# An antibody Fv against the secretin TraK

A lysine flanked by valines and a proline marks this site on TraK, the type-F conjugative transfer system secretin from an unclassified Endozoicomonas. All structures and outcomes here were predicted by a model, and real binding may differ.

Target: MNKTHVVSVCLYCSLTLAAAPVKLQVSPGQQQPVTLSRLHLNRIVTPFAAPQIRTIDQADIRIEGSVIYLSSQQEKPFVVYITPHDNESHALSLLVTPLDVPPKEIQLSLSKQWQQKNQP

Starting Fv: VH: QVQLQQSGAEVKKPGESLKISCKGSGYDFTSSSIGWVRQMPGKGLEWMGIILLPDGDIRYSPSFQGQVTISADKSISTAYMQWSSLKASDTAMYYCARRAIEYDPSSKAWYLSDRPIWGQGTMVTVSS VL: DIQMTQSPSTLSASVGDRVTITCRASQSIRNRLAWYQQKPGKAPKLLIYQASKLESGVPSRFSGSESGTEFTLTISSLQPDDFATYYCQQLFLGMYTFGQGTKLEIK

A model of the two together, with the target as the first chain:
Amino acid sequence: MNKTHVVSVCLYCSLTLAAAPVKLQVSPGQQQPVTLSRLHLNRIVTPFAAPQIRTIDQADIRIEGSVIYLSSQQEKPFVVYITPHDNESHALSLLVTPLDVPPKEIQLSLSKQWQQKNQP
Amino acid sequence: QVQLQQSGAEVKKPGESLKISCKGSGYDFTSSSIGWVRQMPGKGLEWMGIILLPDGDIRYSPSFQGQVTISADKSISTAYMQWSSLKASDTAMYYCARRAIEYDPSSKAWYLSDRPIWGQGTMVTVSS
Amino acid sequence: DIQMTQSPSTLSASVGDRVTITCRASQSIRNRLAWYQQKPGKAPKLLIYQASKLESGVPSRFSGSESGTEFTLTISSLQPDDFATYYCQQLFLGMYTFGQGTKLEIK
Repeated sequence: MNKTHVVSVCLYCSLTLAAAPVKLQVSPGQQQPVTLSRLHLNRIVTPFAAPQIRTIDQADIRIEGSVIYLSSQQEKPFVVYITPHDNESHALSLLVTPLDVPPKEIQLSLSKQWQQKNQP
Repeated sequence: QVQLQQSGAEVKKPGESLKISCKGSGYDFTSSSIGWVRQMPGKGLEWMGIILLPDGDIRYSPSFQGQVTISADKSISTAYMQWSSLKASDTAMYYCARRAIEYDPSSKAWYLSDRPIWGQGTMVTVSS
Repeated sequence: DIQMTQSPSTLSASVGDRVTITCRASQSIRNRLAWYQQKPGKAPKLLIYQASKLESGVPSRFSGSESGTEFTLTISSLQPDDFATYYCQQLFLGMYTFGQGTKLEIK
């Protein structure tokens, strides 16, 4: 018996060690604060099929489809710019504070207000 | 001057909904976290969960996952805890606690502060 | 999840006694351990942070130590104001578990 809530505790604890995704609606031109794990690899799911990323040289980056895998032992906050492959003028800006927390998944979507103003 | 003001005591019946609040003042609300702690009558302190205010990241203790909802409204510097259907076993004192996101030069890392500010508590009584 | 095992659950002692309260973490938490004092009807009061650092305004008869995953709160000479319930709390990686508590009672 793991806790007084027996059935839900031990097995589910193992499966829930990864944090639930943080879902954010973001707009180009507005900087979004985020916290990422300093100690672990983080996932950023972008709204772009083939994102490009620009950030500090000390960050380790891998891109797979729409997803950016990011790790950094940088001690100070740093900026990440994420652009669609075909339009660098629509950059998303994240202000990352590296924090001593478990690995995080951030899911970015474009705000509905921005999408309405920028639909063809 | 850093203060957390919690909403007033509640007397409720089983099955009712409830949303209690924790309002921060005297500091930058969005550069911090709000954690929640339950204490049932005559029992110990239980950590329930936390919200990181910069990005709204919420983490629950496994014992409380799915039992309560933590949220915040940054525009009024307020965090919330919410029940959709109260049980008699929800009778407890509920504290909020604020932890700054701060830099520790000795470890060269940012941390949630080890030195929180506590709210005064909200007593919730659920009885028929 | 990190479990904190606190002992004893109840401790009877007299004014002037030296008392110790122990918490053991289920895994390494480095020095991310706090000790709290709580009196009935009050929010917990921080005594010790980072395992051994004394919070401002806390009497020097309180001290904390660590050895591996074992943490100890010591009151060197118990005073009447010290009869209360004590909790440890681990603060590693954003999961902030409490020990079960130790009620310190007058003998």

Numbering is sequential along each chain; binder residues carry VH or VL, and unprefixed residues belong to TraK.

Initially that lysine, K104, formed salt bridges with VH D55 and VH D57 in CDR-H2. CDR-H3 lay across E75, P77, T97 and L99, while VL L93 rested against D100, V101 and P102.

## The CDR-H3 face

Per the model, VH L112M probably did not alter affinity for TraK. The leucine had no persistent contact, and methionine only grazed V101. Meanwhile E75 lost its hydrogen bonds with VH Y103 and VH W110 and its contact with VH K108. The starting design stayed.

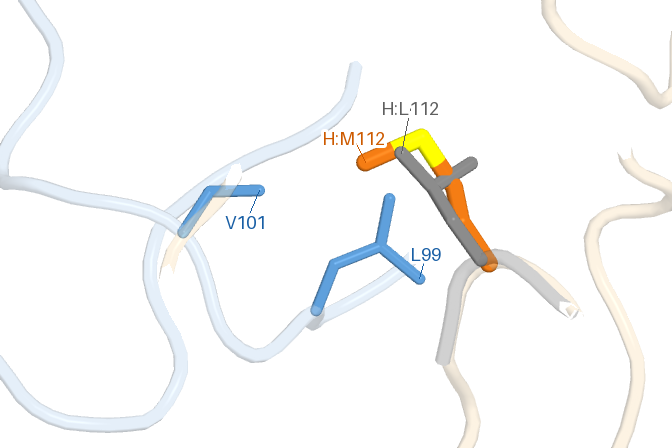
VH L112M near L99 and V101, with the old side chain gray, the new one orange and target residues blue. Here and below, any dashes link polar atoms that lie close in one sampled model; the text follows the consensus of the predictions, so the two can differ.

With VH P105S and VH W110Y introduced, the predicted verdict for binding was improvement. VH position 105 made no lasting contact either way. Tyrosine kept the tryptophan's packing against P77 and T97 but lost its hydrogen bonds to the E75 and D100 backbones. A smaller ring apparently sufficed, though the contacts did not explain the gain and neither mutation was isolated. Both were carried forward.

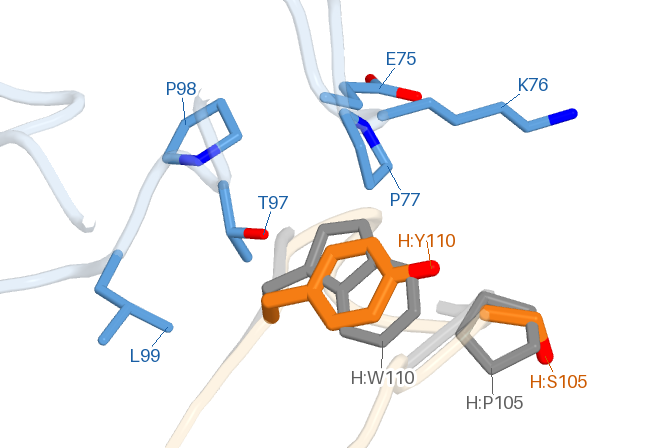
VH W110Y and VH P105S, with target E75, K76, P77 and T97.

## CDR-H2 and the surface around T35

Combining VH L52F, VH D55L and VH R59F made binding drop sharply, per the model, which could no longer place the Fv reliably. VH D55 had nestled against V22, L24 and V34, hydrogen-bonded to the backbone and side chain of T35, and paired with K104. Leucine can make none of those polar bonds. Still, phenylalanine could also have hurt at VH L52, which had skimmed T35, L99 and K104, or at VH R59, which had lain against V101 and P102.

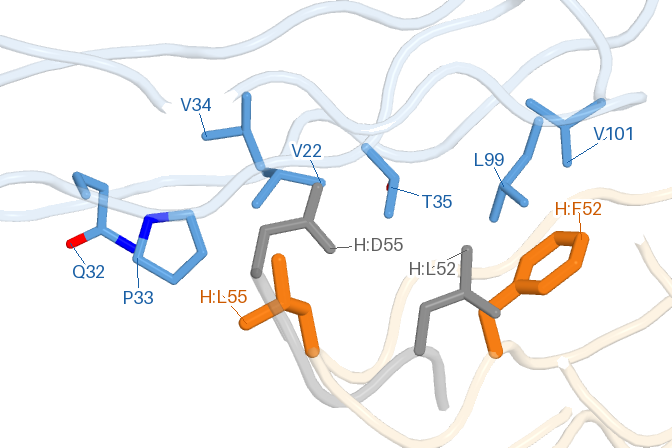
VH D55L and VH L52F, with target V22, V34, T35 and L99.

Where VH I101V was made, predicted affinity slipped. Isoleucine had lightly touched T35, T97 and L99; valine, a carbon shorter, no longer reached T35. Even this loose contact may have filled useful space, and isoleucine stayed.

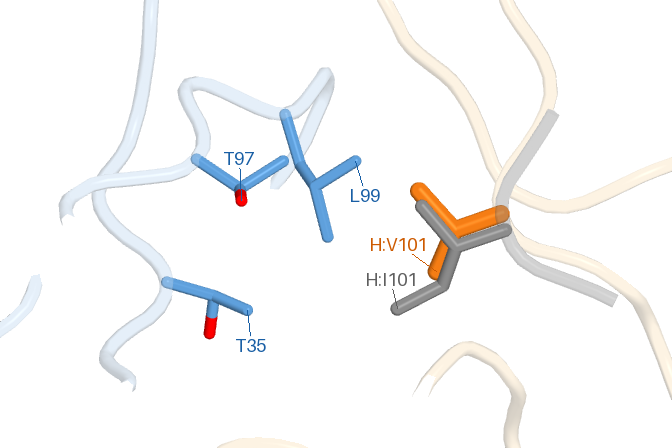
VH I101V beside target T35, T97 and L99.

Per the model, VH D55L, VH D57Q and VH K108H together probably lowered affinity greatly, leaving no dependable binding geometry. The mutant removed both carboxylates that had paired with K104, along with the lysine resting on E75. Lost charge pairing seemed the likeliest cause, although the mutations were not separated.

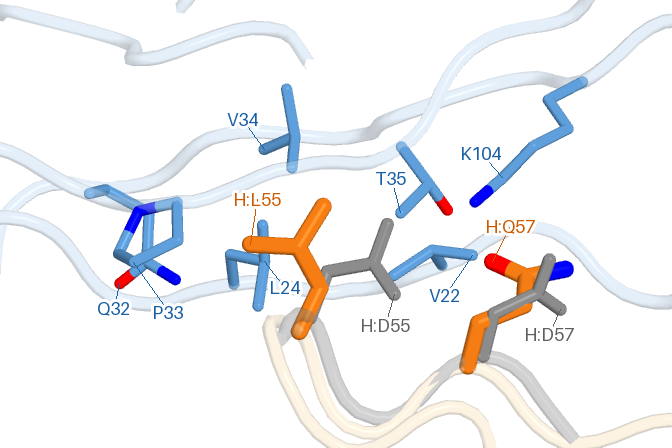
VH D55L and VH D57Q laid onto the earlier pose, with target V22, T35 and K104.

With VH D55S, VH K108S and VH Y111F introduced, the computed verdict was severe impairment, and the Fv's placement became uncertain. Serine can hydrogen-bond, but is uncharged and probably too short to link T35 and K104 as VH D55 had. Effects from VH K108, previously against E75, or VH Y111, at the edge of L99, could not be excluded.

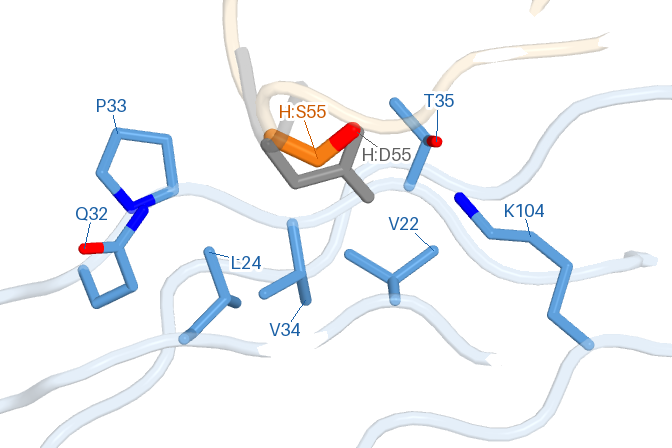
VH D55S laid onto the earlier pose, with target V22, V34, T35 and K104.

## Along L99 to K104

VH Y111Q was tried; binding rose, per the model. Both side chains merely brushed L99. Elsewhere VH Y110 gained packing against K76, while VH K108 eased off E75 and VL L93 off D100. These shifts offered no clear explanation, but the mutant became the best design so far.

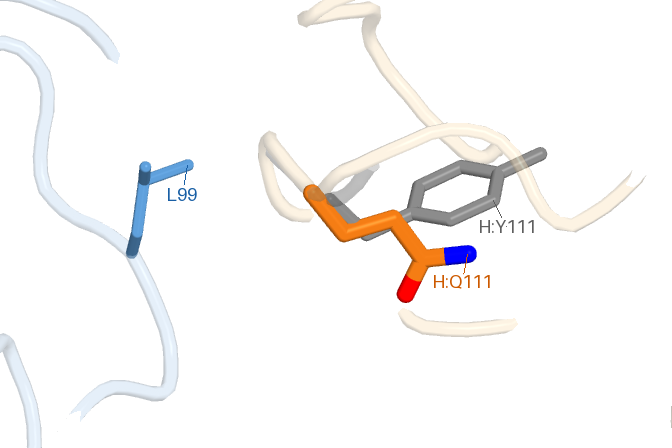
VH Y111Q beside target L99.

Where VH D55R was made, modelled affinity fell steeply, and no credible complex emerged. This mutant isolated the position. Arginine put a long, positive side chain where a short acid had bonded to T35 and K104, plausibly causing both crowding and repulsion.

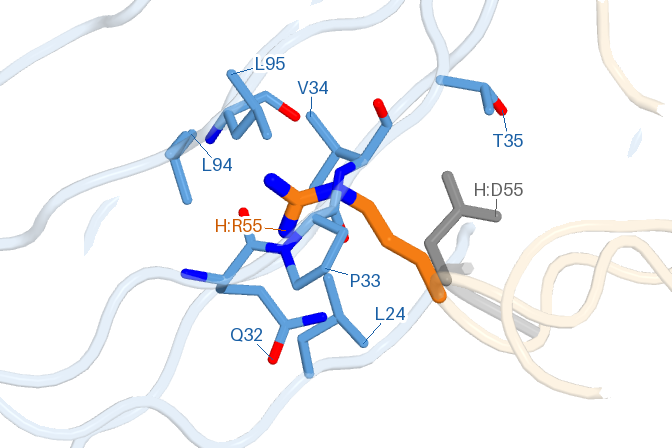
VH D55R laid onto the earlier pose, with target L24, Q32, V34 and T35.

Per the model, VH R59K probably left affinity unchanged. Arginine had leaned on P102 and hydrogen-bonded to its backbone, whereas lysine found no stable partner. Those contacts therefore seemed to offer little net benefit. The mutation was not kept.

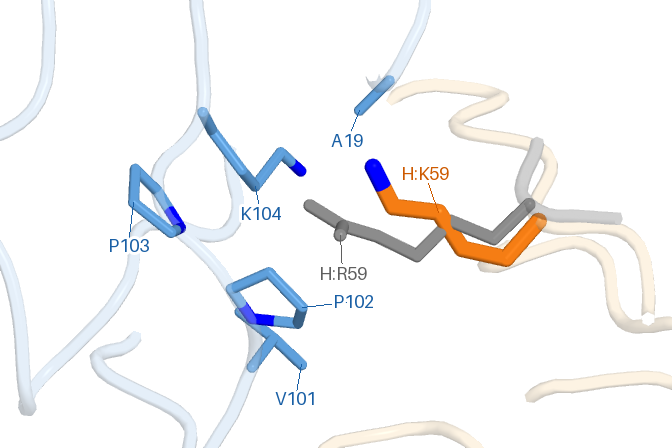
VH R59K near target V101, P102 and K104.

With VH D57I, VH Y110H and VL M95I introduced, the predicted verdict was a large impairment, with no trustworthy arrangement of the complex. Isoleucine could not replace the salt bridge from VH D57 to K104, and histidine offered a smaller, more polar ring where VH Y110 had covered K76, P77 and T97. VL M95 had made no regular contact. No single mutation could be blamed.

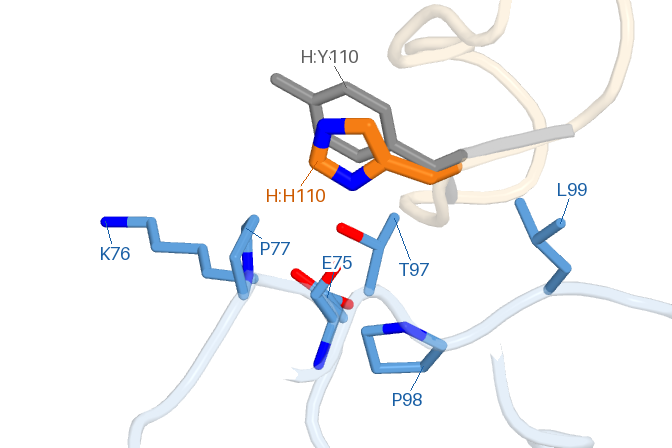
VH Y110H beside target K76, P77 and T97.

VH P54G and VH D57Y were tried together; binding dropped heavily, per the model. Glycine traded the proline's packing against P33 and T35 for a backbone hydrogen bond to Q32. Tyrosine still met V22 and K104 but lacked the salt bridge, and VL L93 regained D100. Lost charge pairing, a floppier loop, or both could have been responsible.

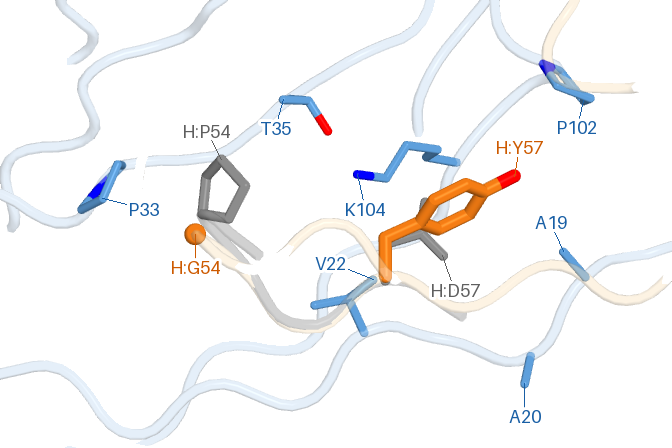
VH D57Y and VH P54G, with target V22, P33, T35 and K104.

## The rim at R38 and E75

Where VH K108S and VH A109F were made, predicted affinity was preserved. Serine, like lysine, only skimmed E75. Phenylalanine turned the alanine's faint contacts with R38 and E75 into fuller packing, and VL L93 again settled against D100. The added contact brought no evident gain, so neither mutation was kept.

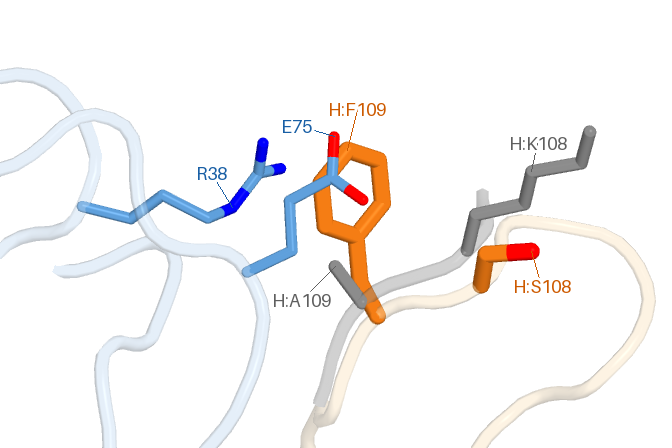
VH A109F and VH K108S beside target R38 and E75.

Per the model, VH K108E probably made no difference to affinity. Glutamate grazed E75 just as lysine had. Tolerance of a charge reversal suggested that this position was largely solvated, with little electrostatic pull on E75.

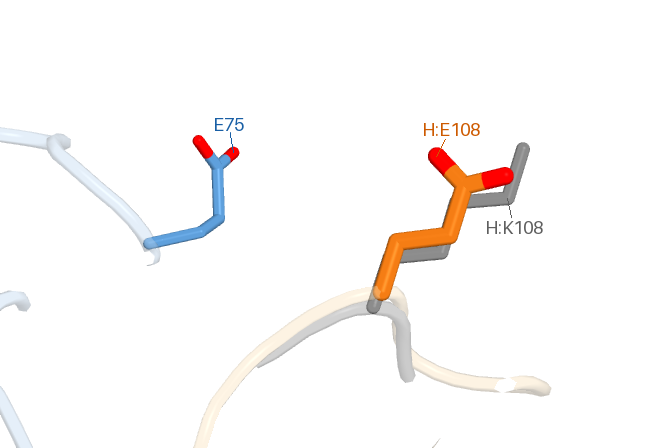
VH K108E beside target E75.

With VH A109Y and VL M95Y introduced, the computed verdict for binding was no change. VH Y109 lay against R38 but gave up the alanine's slight touch on E75, while VL Y95 just reached P102. Extra aromatic surface again seemed to add little, and the best design so far stood.

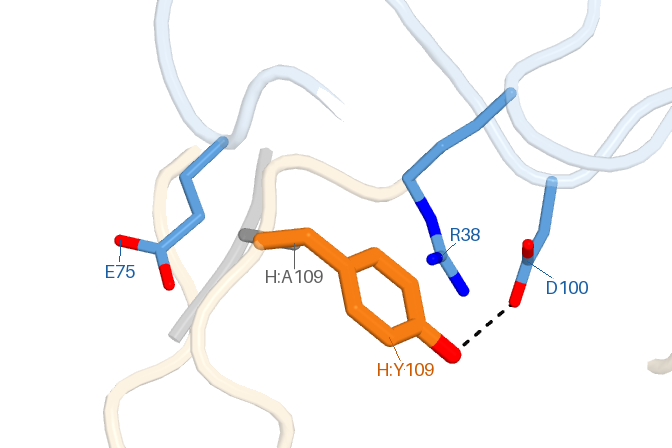
VH A109Y with target R38, E75 and D100.

## Around D100 and V101

VH R59I, VH L112I and VL F92R were tried together; binding rose, per the model. VH I59 exchanged the arginine's P102 contacts for packing against V101, and VH I112 came within light contact of L99 and V101. VL R92 brushed L39 as well as D100, which phenylalanine had also skimmed.

Elsewhere, packing appeared between VH D55 and T35, VH I101 and L99, and VH Y103 and K76. VL L93 lost V101, and VL R30 no longer sat near the like-charged R38. Aliphatic side chains plausibly suited the nonpolar V101 patch, and arginine the acidic D100, but the credit could not be divided. All three were kept.

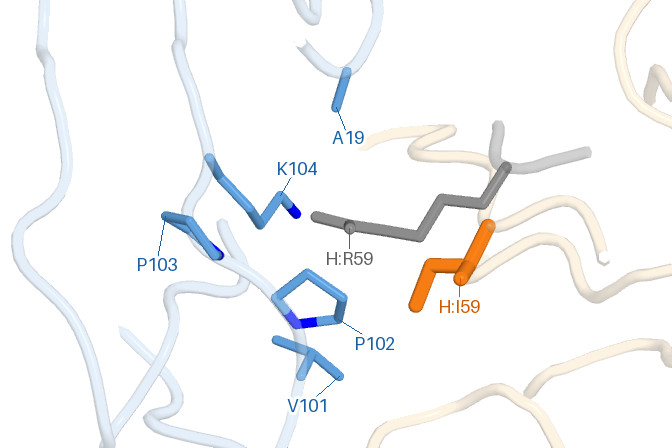
VH R59I near target V101, P102 and K104.

## What TraK wants from a binder

That last mutant was the best overall, predicted to bind far better than the start. It carried VH R59I, VH P105S, VH W110Y, VH Y111Q, VH L112I and VL F92R.

Final Fv: VH: QVQLQQSGAEVKKPGESLKISCKGSGYDFTSSSIGWVRQMPGKGLEWMGIILLPDGDIIYSPSFQGQVTISADKSISTAYMQWSSLKASDTAMYYCARRAIEYDSSSKAYQISDRPIWGQGTMVTVSS VL: DIQMTQSPSTLSASVGDRVTITCRASQSIRNRLAWYQQKPGKAPKLLIYQASKLESGVPSRFSGSESGTEFTLTISSLQPDDFATYYCQQLRLGMYTFGQGTKLEIK

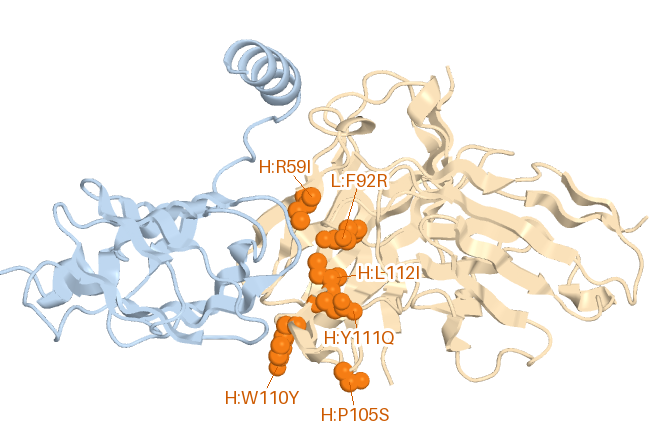
The final complex, with TraK pale blue, the Fv pale orange and side chains that differ from the start as orange spheres.

Above all, the predictions favored short acids in CDR-H2: VH D55 bonded to T35 and K104, and VH D57 sharing that lysine. Every mutant lacking either fared far worse, although only VH D55 was changed alone.

Around them, the predictions favored isoleucine over valine at VH 101, near T35 and L99, and glutamine over tyrosine at VH 111. Combined mutations supported VH Y110 over K76, P77 and T97, and VH I59 against V101. The final complex also placed VH P54 against T35 and paired VL R30 with D100.

The changes to avoid were neutralizing or reversing the CDR-H2 acids and shortening VH I101. Altering charge at VH 108 or adding bulk at VH 109 appeared tolerated, but brought no predicted benefit.